Designing a small binder for a DUF4878 protein

The target is a DUF4878 domain-containing protein from the FCB group of bacteria, possibly a single domain of it: MRSPVALRGRLAVPAVILALLAGCGGSDGASGAVKEFAEAMSDSSYQQAWDLLTPESQDWFDSTATVLHRFGWTESEQAVTELMGGMTEEEFLSLTGRDIFTRMVGDAEDVHNLSTSIRSVSYPDSLVGVVVVRTEDGPQEIIVRKIGGEWRIDLTSLIPPVRGG

The starting binder has 73 residues: MKEELISFLERLIAKAEKKSSRSARKLVRILKSFKKEVEDSDFDDDDPRAIAMYDLIYRLAFIMQILFLRPVR

This is the structural model for those sequences.
């Protein structure tokens, strides 16, 4: 039961796409994953960006699709159309977390225009990297985890718990 | 939970209103619609439909925060 109260949700993702370090190449470790994610976002390769997320982050988006389906097409159609673009009810019923991610990111022009750089990388252990990126709002930490030999971006550390009052 | 969600939505609206892009104006409209739906809801605290609605709105608003909005300094 974790309660990461003061998380920076939006800045973590946009900050990742802004950071490129000259001469580093960015293909190693945690910073390599951040660079690959930023390049995928910049190239509008949103499925590639999705593949760079941790399985836990992907599962959270899939659970969001489940919640959306239980809410239903009729009651959610307006919000879905506004956030994810137009679709048929059949397409809605087959939405996945990947679809939600790629559609919402694809509809958001601001994500392509952010600029930042990687300020530092640290490894509190061999499977966790902390990438600090420079943003116009100050430095932001991006948590990256090595899973199955690959470094992936962990958005779950940014998700505040949903709790009743 | 309802009050926390309304407060979260108000903070996001304030952040989005500071931006001048077309995307930000769209987000303001959507976030205000979410806030109104939550404010107008009249469910018992343990109604599963209320829990599902607040959960969905919270998740969608959080995704918007992660992808499109920056904290105000």
């Amino acid at each position: 039961m974790r309660s990461p109260v003061a998380l920076r949700g939006r800045l973590a993702v946009p900050a990742v796409i802004l950071a490129l370090l000259a001469g580093c190449g960015g293909s190693d470790g945690a910073s390599g994953a951040v660079k690959e994610f930023a390049e995928a976002m910049s190239d509008s390769s949103y499925q590639q960006a999705w593949d760079l997320l941790t399985p836990e982050s992907q599962d959270w988006f899939d659970s969001t699709a489940t919640v959306l389906h239980r809410f239903g097409w009729t009651e959610s159609e307006q919000a879905v159309t506004e956030l994810m673009g137009g679709m048929t009810e059949e397409e809605f019923l087959s939405l996945t977390g990947r679809d939600i991610f790629t559609r919402m990111v694809g509809d958001a022009e601001d994500v392509h225009n952010l600029s930042t750089s990687i300020r530092s990388v640290s490894y509190p252990d061999s499977l966790v990297g902390v990438v600090v990126v420079r943003t116009e709002d100050g430095p932001q930490e991006i948590i990256v985890r090595k899973i199955g030999g690959e470094w992936r971006i962990d958005l779950t550390s940014l998700i505040p718990p949903v709790r009743g009052g | 939970m309802k009050e926390e969600l309304i407060s979260f939505l108000e903070r996001l609206i304030a952040k989005a209103e500071k931006k001048s892009s077309r995307s930000a104006r769209k987000l303001v409209r959507i976030l205000k619609s979410f806030k109104k739906e939550v404010e107008d809801s009249d469910f018992d605290d343990d109604d599963p439909r209320a829990i599902a609605m607040y959960d969905l709105i919270y998740r969608l608003a959080f995704i918007m925060q992660i992808l499109f909005l920056r904290p105000v300094r």

The site is largely helical and hydrophobic, built around target W60, F61, V67, L68, F71, L83, M104 and V105, with acidic residues such as E82, D107 and D137 nearby. The binder lays its third helix across it. All structures and outcomes here are computed, and none is measured. Each mutant is made from, and compared with, the best design so far, called the template.

Can E4M/I63V/F68Y/P71V be regarded as beneficial for engaging the target? No, it is predicted to be detrimental. Binder M4 now rests against target R163, Y68 hydrogen bonds to D107 and meets A108, and V71 grazes T135. In the third helix, V63 keeps isoleucine's target neighbours, W60, F61 and M104. The smaller side chain may fill that space less well, but the contacts show no clear cause.

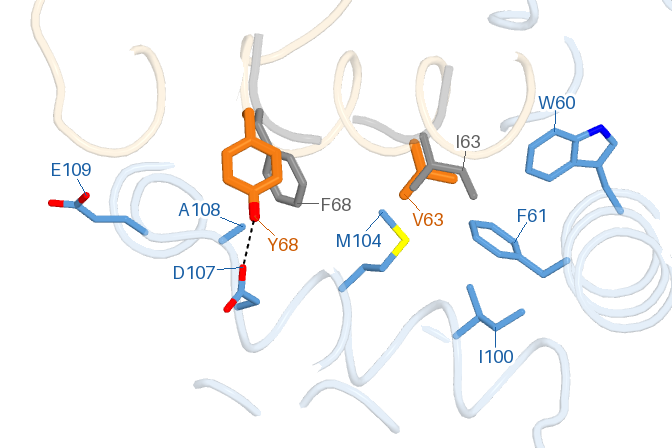
I63V and F68Y near target W60, F61, M104 and D107, with old side chains gray, new ones orange and target residues blue. Here and below, any dashes link polar atoms that lie close in one sampled model; the text counts only contacts that most of the models share.

True or false: K26R/Q65I would boost affinity. False; predicted affinity goes down. In the binder's second helix, K26 lies against target E82 and forms a salt bridge with D107. Arginine keeps only the hydrogen bond to the E82 backbone. I65 picks up target P160, but the binder shifts and its L67 leaves V105. These losses may outweigh the new contacts.

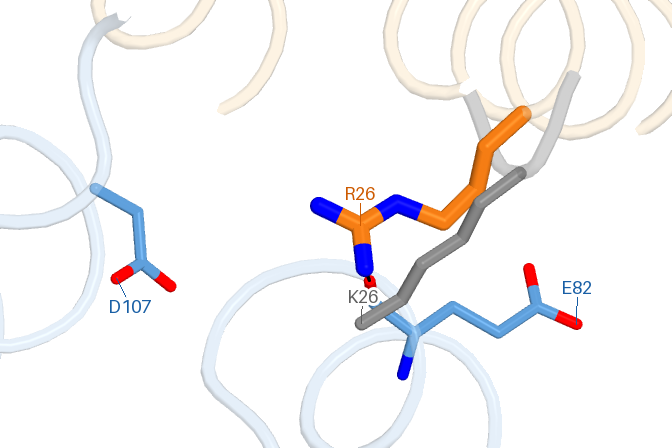
K26R beside target E82 and D107.

Is L67F/R70G a good idea or a bad one for binding? A good one: predicted affinity rises. Binder L67, late in the third helix, touches only target V105. With the pose shifted, phenylalanine reaches F37, M41, F101, V105 and L155, while G70 in the tail gives up arginine's contact with L114. A larger ring filling a hydrophobic pocket is the likely explanation, though glycine's flexibility could also help. This mutant becomes the template.

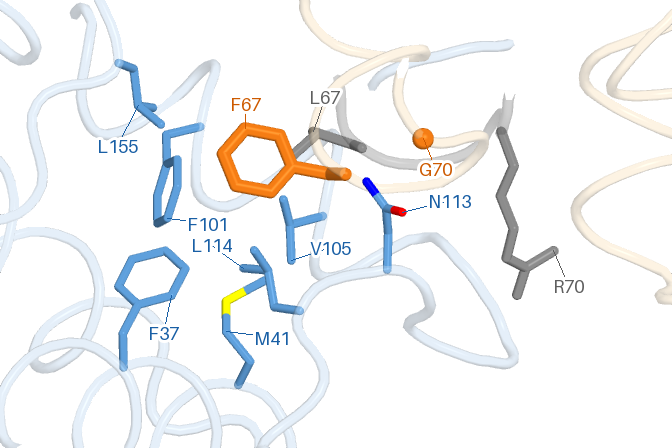
L67F and R70G with target F37, M41, F101, V105, L114 and L155.

Does I66S/P71T count as beneficial? No, it is predicted to be very detrimental. Binder I66 only brushes target L155 and L158, and serine loses even that. T71 trades proline's faint contacts with D137 and Q140 for one with T135, and the binder moves. Such light contacts hardly explain the drop; losing hydrophobic bulk or proline's stiffness may matter.

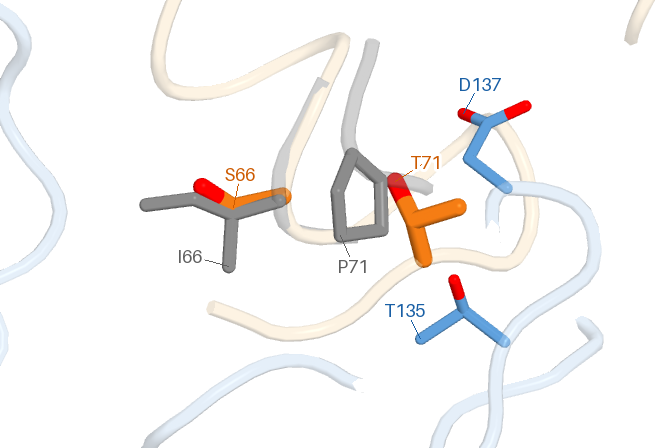
P71T and I66S near target T135 and D137, with the old binder laid onto the new pose.

True or false: S23V/F67N would strengthen binding. False; modelled affinity falls sharply. Binder N67 abandons the hydrophobic pocket and touches only target A108. V23 cannot make serine's hydrogen bonds to the backbone of E109 and D110, and the pose shifts. A small polar amide seems a poor substitute for the ring, although either change could contribute.

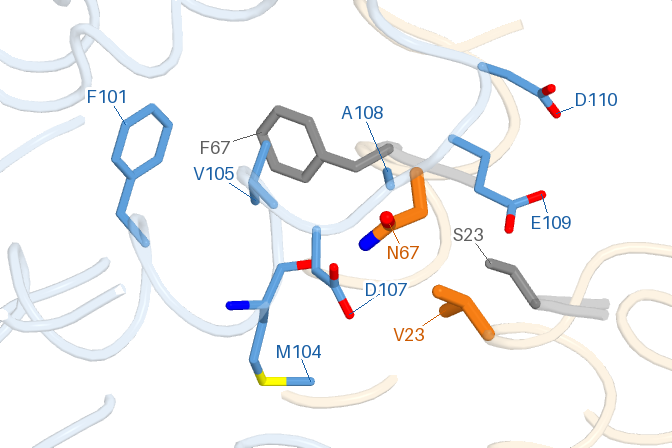
F67N and S23V near target F101, V105, A108, E109 and D110.

What about D55W/Y58F/I63L/F68W, good or bad for binding? Bad; predicted binding drops steeply. All these changes lie in the third helix, where template D55 grazes target V67, Y58 meets P160, I63 meets W60, F61 and M104, and F68 meets M104, V105 and A108. The mutant cannot be placed reliably, so its contacts are unknown. The bulky tryptophans may crowd the interface.

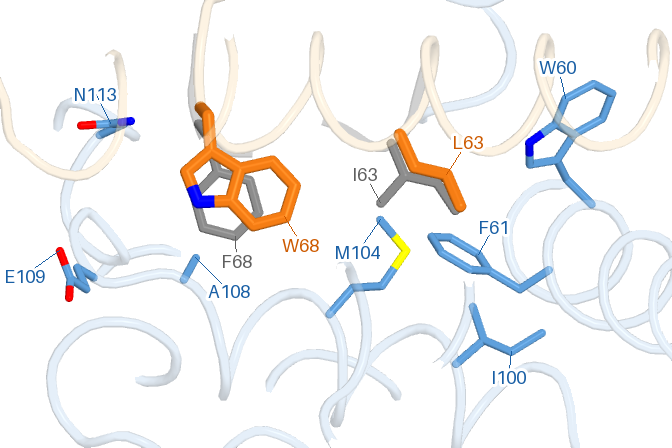
F68W and I63L near target W60, F61, M104 and A108.

Can R49Y/L56D be considered helpful? No, the prediction is much worse, and no dependable bound arrangement emerges. Tyrosine cannot keep binder R49's salt bridge to target E75. Aspartate puts a charge where L56 nestles among target V67, L68 and F71, and burying that charge would probably be costly.

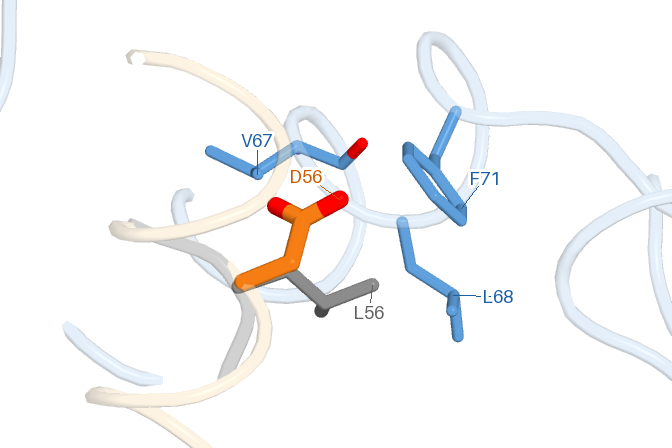
L56D by target V67, L68 and F71, with the mutant laid onto the earlier design's pose.

True or false: R22K/P71F would raise affinity. False; computed affinity stays about level. In the binder's tail, F71 reaches hydrophobic target I142 and L155, where proline only skims D137 and Q140. Meanwhile K22 loses arginine's salt bridge to E109. Gain and loss may cancel, and the template stays.

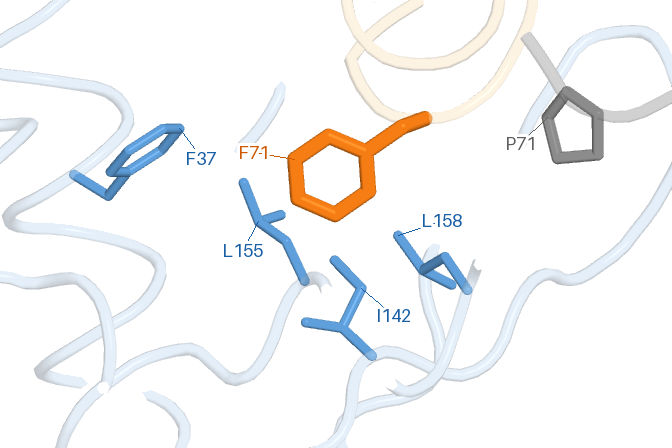
P71F with target F37, I142, L155 and L158, the old binder laid onto the new pose.

Is K19S/V72F good or bad for binding? Good; expected affinity rises. Binder V72 has no lasting contact, whereas phenylalanine settles among target F37, L114, I142, I153 and L155. S19 surrenders lysine's salt bridge to E136, but neighbouring S20 now hydrogen bonds to that residue. Covering more hydrophobic surface plausibly helps, and both changes are carried forward.

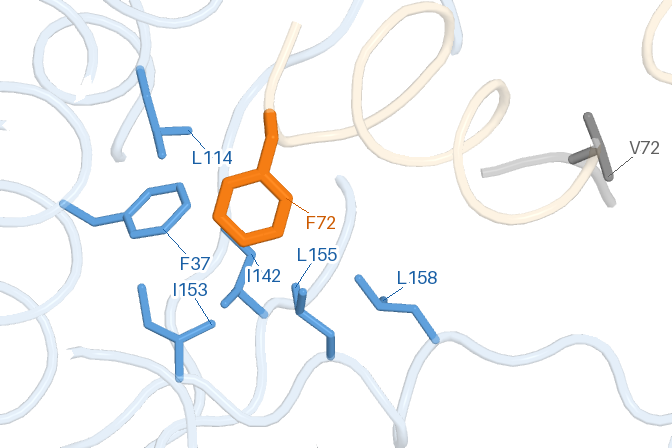
V72F among target F37, L114, I142, I153 and L155, with the old binder laid onto the new pose.

Can S20K/L56A/I57Y/I63L be regarded as beneficial? Yes, by the prediction it is. Binder L63 keeps target W60, F61 and M104 and adds L83 and I100. A56 retains only F71 of leucine's partners, but Y57 covers F71 and A79, where isoleucine has no steady contact. K20 lies along E136, trading serine's hydrogen bonds there for a backbone bond to D137. Better distributed packing may explain the gain, and this is the new template. I63L also appears in an earlier, much weaker mutant, so its companions evidently matter.

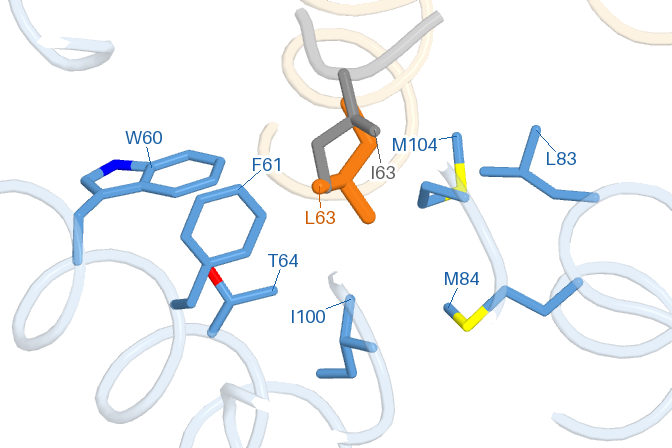
I63L among target W60, F61, L83, I100 and M104.

True or false: E37I/D55G would improve affinity. False; predicted affinity is essentially unchanged. Binder position 37 stays clear of the target, and position 55 just skims V67 with either residue. Neither acid appears to contribute much, and the template is retained.

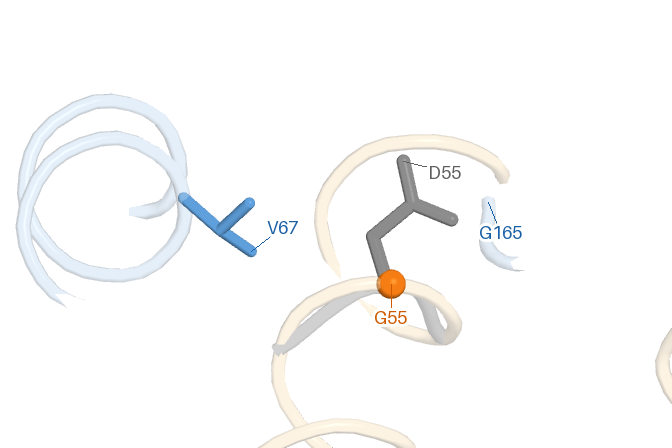
D55G near target V67 and G165.

Is F8Y/S21N/L60I/G70R a good move or a bad one? A bad one; modelled binding drops heavily. In the third helix, I60 keeps target L68 but exchanges L83 for A79. Binder L63 also loses L83, and K20 lets go of E136 and D137. Y8 still meets P160, N21 remains marginal, and R70 leans on Q140. Isoleucine's branching or the loss of a flexible glycine may disturb the fit, but neither is tested alone.

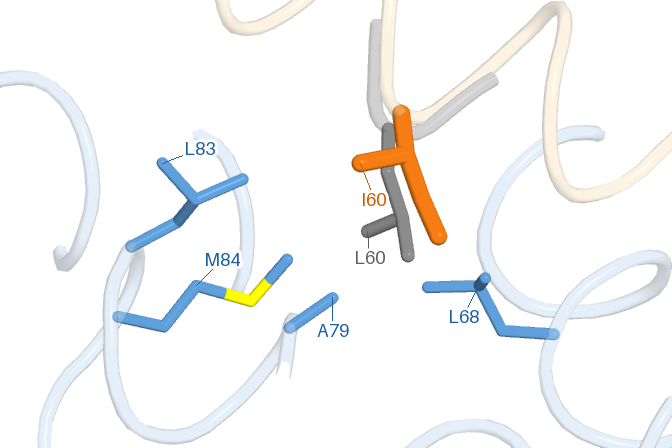
L60I with target L68, A79, L83 and M84.

Does A52R/M53F/Q65Y/F72L benefit binding? No, it is predicted to be inconsequential. Binder R52 contacts target R70 in place of F71, while F53 stays on F71. Y65 exchanges a hydrogen bond to the L158 backbone for packing against that residue. L72 keeps F37 and L155 but loses L114, I142 and L158, suggesting some tolerance in the tail. The template stands.

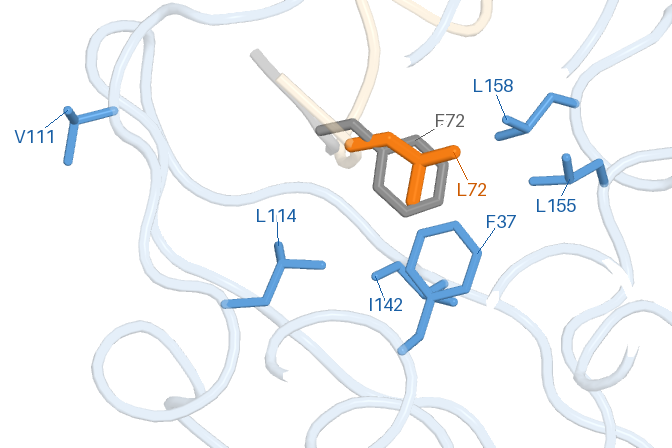
F72L near target F37, L114, I142, L155 and L158.

True or false: S19H/I30L would tighten binding. False; expected affinity stays about the same. In the second helix, L30 adds target L83 to its E82 contact, but binder L63 loses L83. H19 rests on E136 in place of serine's hydrogen bond to D137, and K20 disengages. This looks like an even trade, and neither change is kept.

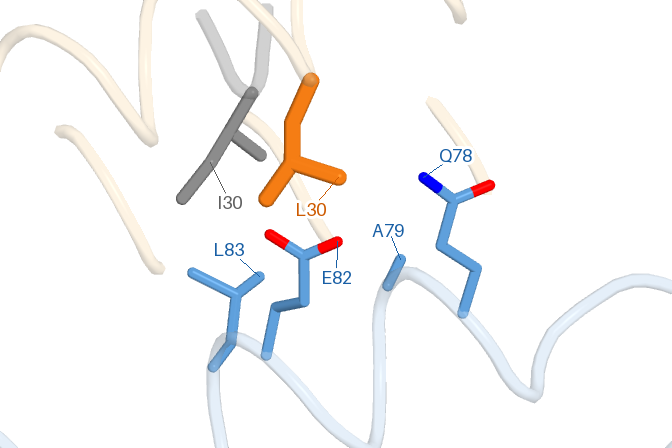
I30L beside target A79, E82 and L83.

And K20N/I30N/Q65L/P71L, good or bad? Bad; predicted binding falls a long way. Binder N20 loses target E136 and D137, N30 scarcely reaches E82, and L65 cannot make glutamine's hydrogen bond to L158. L71 keeps I142 and swaps L158 for L114. Elsewhere, binder R29 loses its salt bridge to E82, L63 leaves L83 and F67 leaves F61. The damage may come from loosening several parts of the interface at once.

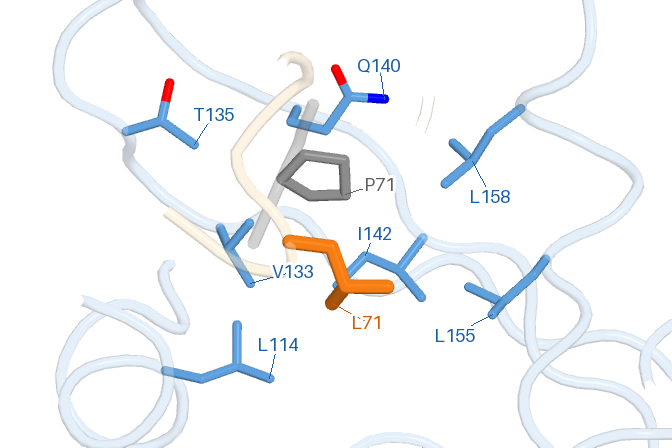
P71L near target L114, Q140, I142 and L158.

Can R22K/F34Y/F62Q/R73N be regarded as beneficial? Yes, the computed outcome improves. Binder Y34 keeps phenylalanine's contact with target A79 and adds a hydrogen bond to its backbone, while L60 gains A79 and V80. Q62 holds W60 and I159 but releases P160 and V162. N73 swaps a salt bridge with D110 for a hydrogen bond to D137, and position 22 still just grazes E136. A firmer hold around A79 may be responsible, and the whole set enters the template.

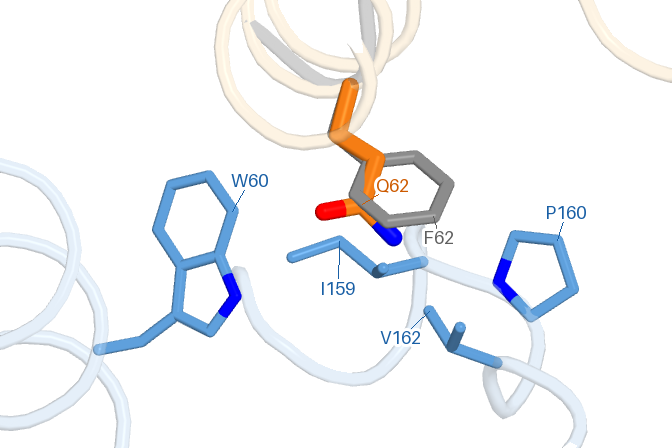
F62Q near target W60, I159, P160 and V162.

True or false: A52R/F72M would boost affinity. False; predicted affinity holds roughly steady. Binder R52 keeps target F71 and adds R70. M72 loses all of phenylalanine's steady contacts, and N73 loses D137, while Q65 hydrogen bonds to the L158 backbone. The contacts do not explain why this costs so little, but the ring at 72 appears dispensable in this setting. The template stays.

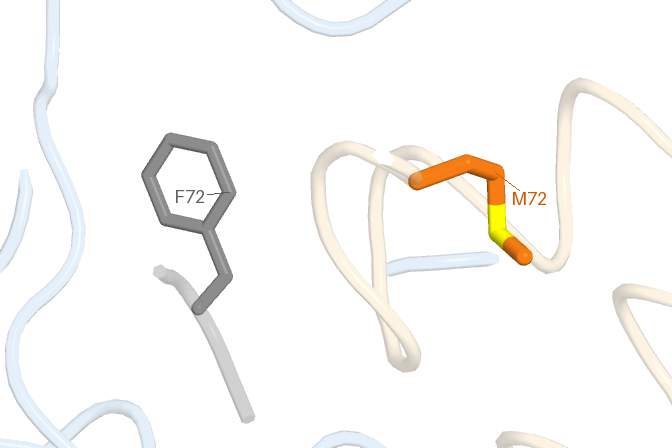
F72M, with the old binder laid onto the new pose and no target residue close enough to draw.

The best design overall is the template that emerges from R22K/F34Y/F62Q/R73N. It is predicted to bind far better than the start, with a confidently modelled interface: MKEELISFLERLIAKAEKSKSKSARKLVRILKSYKKEVEDSDFDDDDPRAIAMYDAYYRLAQLMQIFFLGPFN

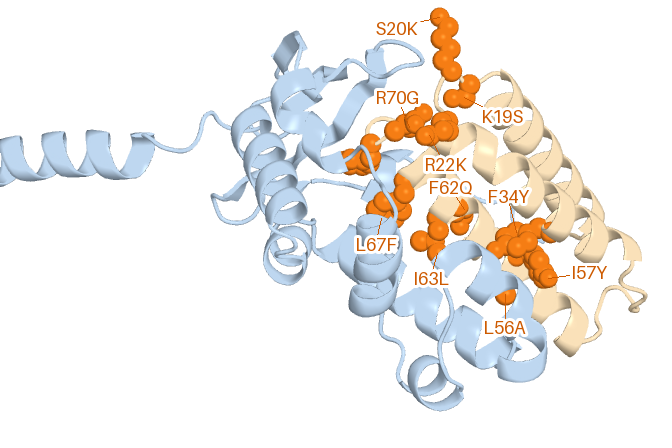
The whole final complex, with the target pale blue, the binder pale orange and side chains that differ from the start as orange spheres.

For this target, the predictions favor a hydrophobic face on the binder's third helix: leucine at 60 against target L68, V80 and L83, leucine at 63 against W60, F61 and M104, isoleucine at 66 by L155 and L158, and phenylalanines at 67 and 68 around F101, M104 and A108. Binder A56 and Y57 cover target F71. Binder R59, never varied, hydrogen bonds to W60, S63 and T64.

At the edges, the favored design uses Y34 to bond to the target's A79 backbone and the loop at 19 and 20 to hold E136 and D137. A flexible G70 leads into P71 and F72, which cover the patch around target I142, though position 72 also tolerates leucine or methionine.

The predictions disfavor mutants with a charge at binder 56, small polar residues at 30, 66 or 67, isoleucine at 60, or tryptophans at 55 and 68. Each of these changes comes with others, so the preferences are inferences about which nonpolar shapes fit the site.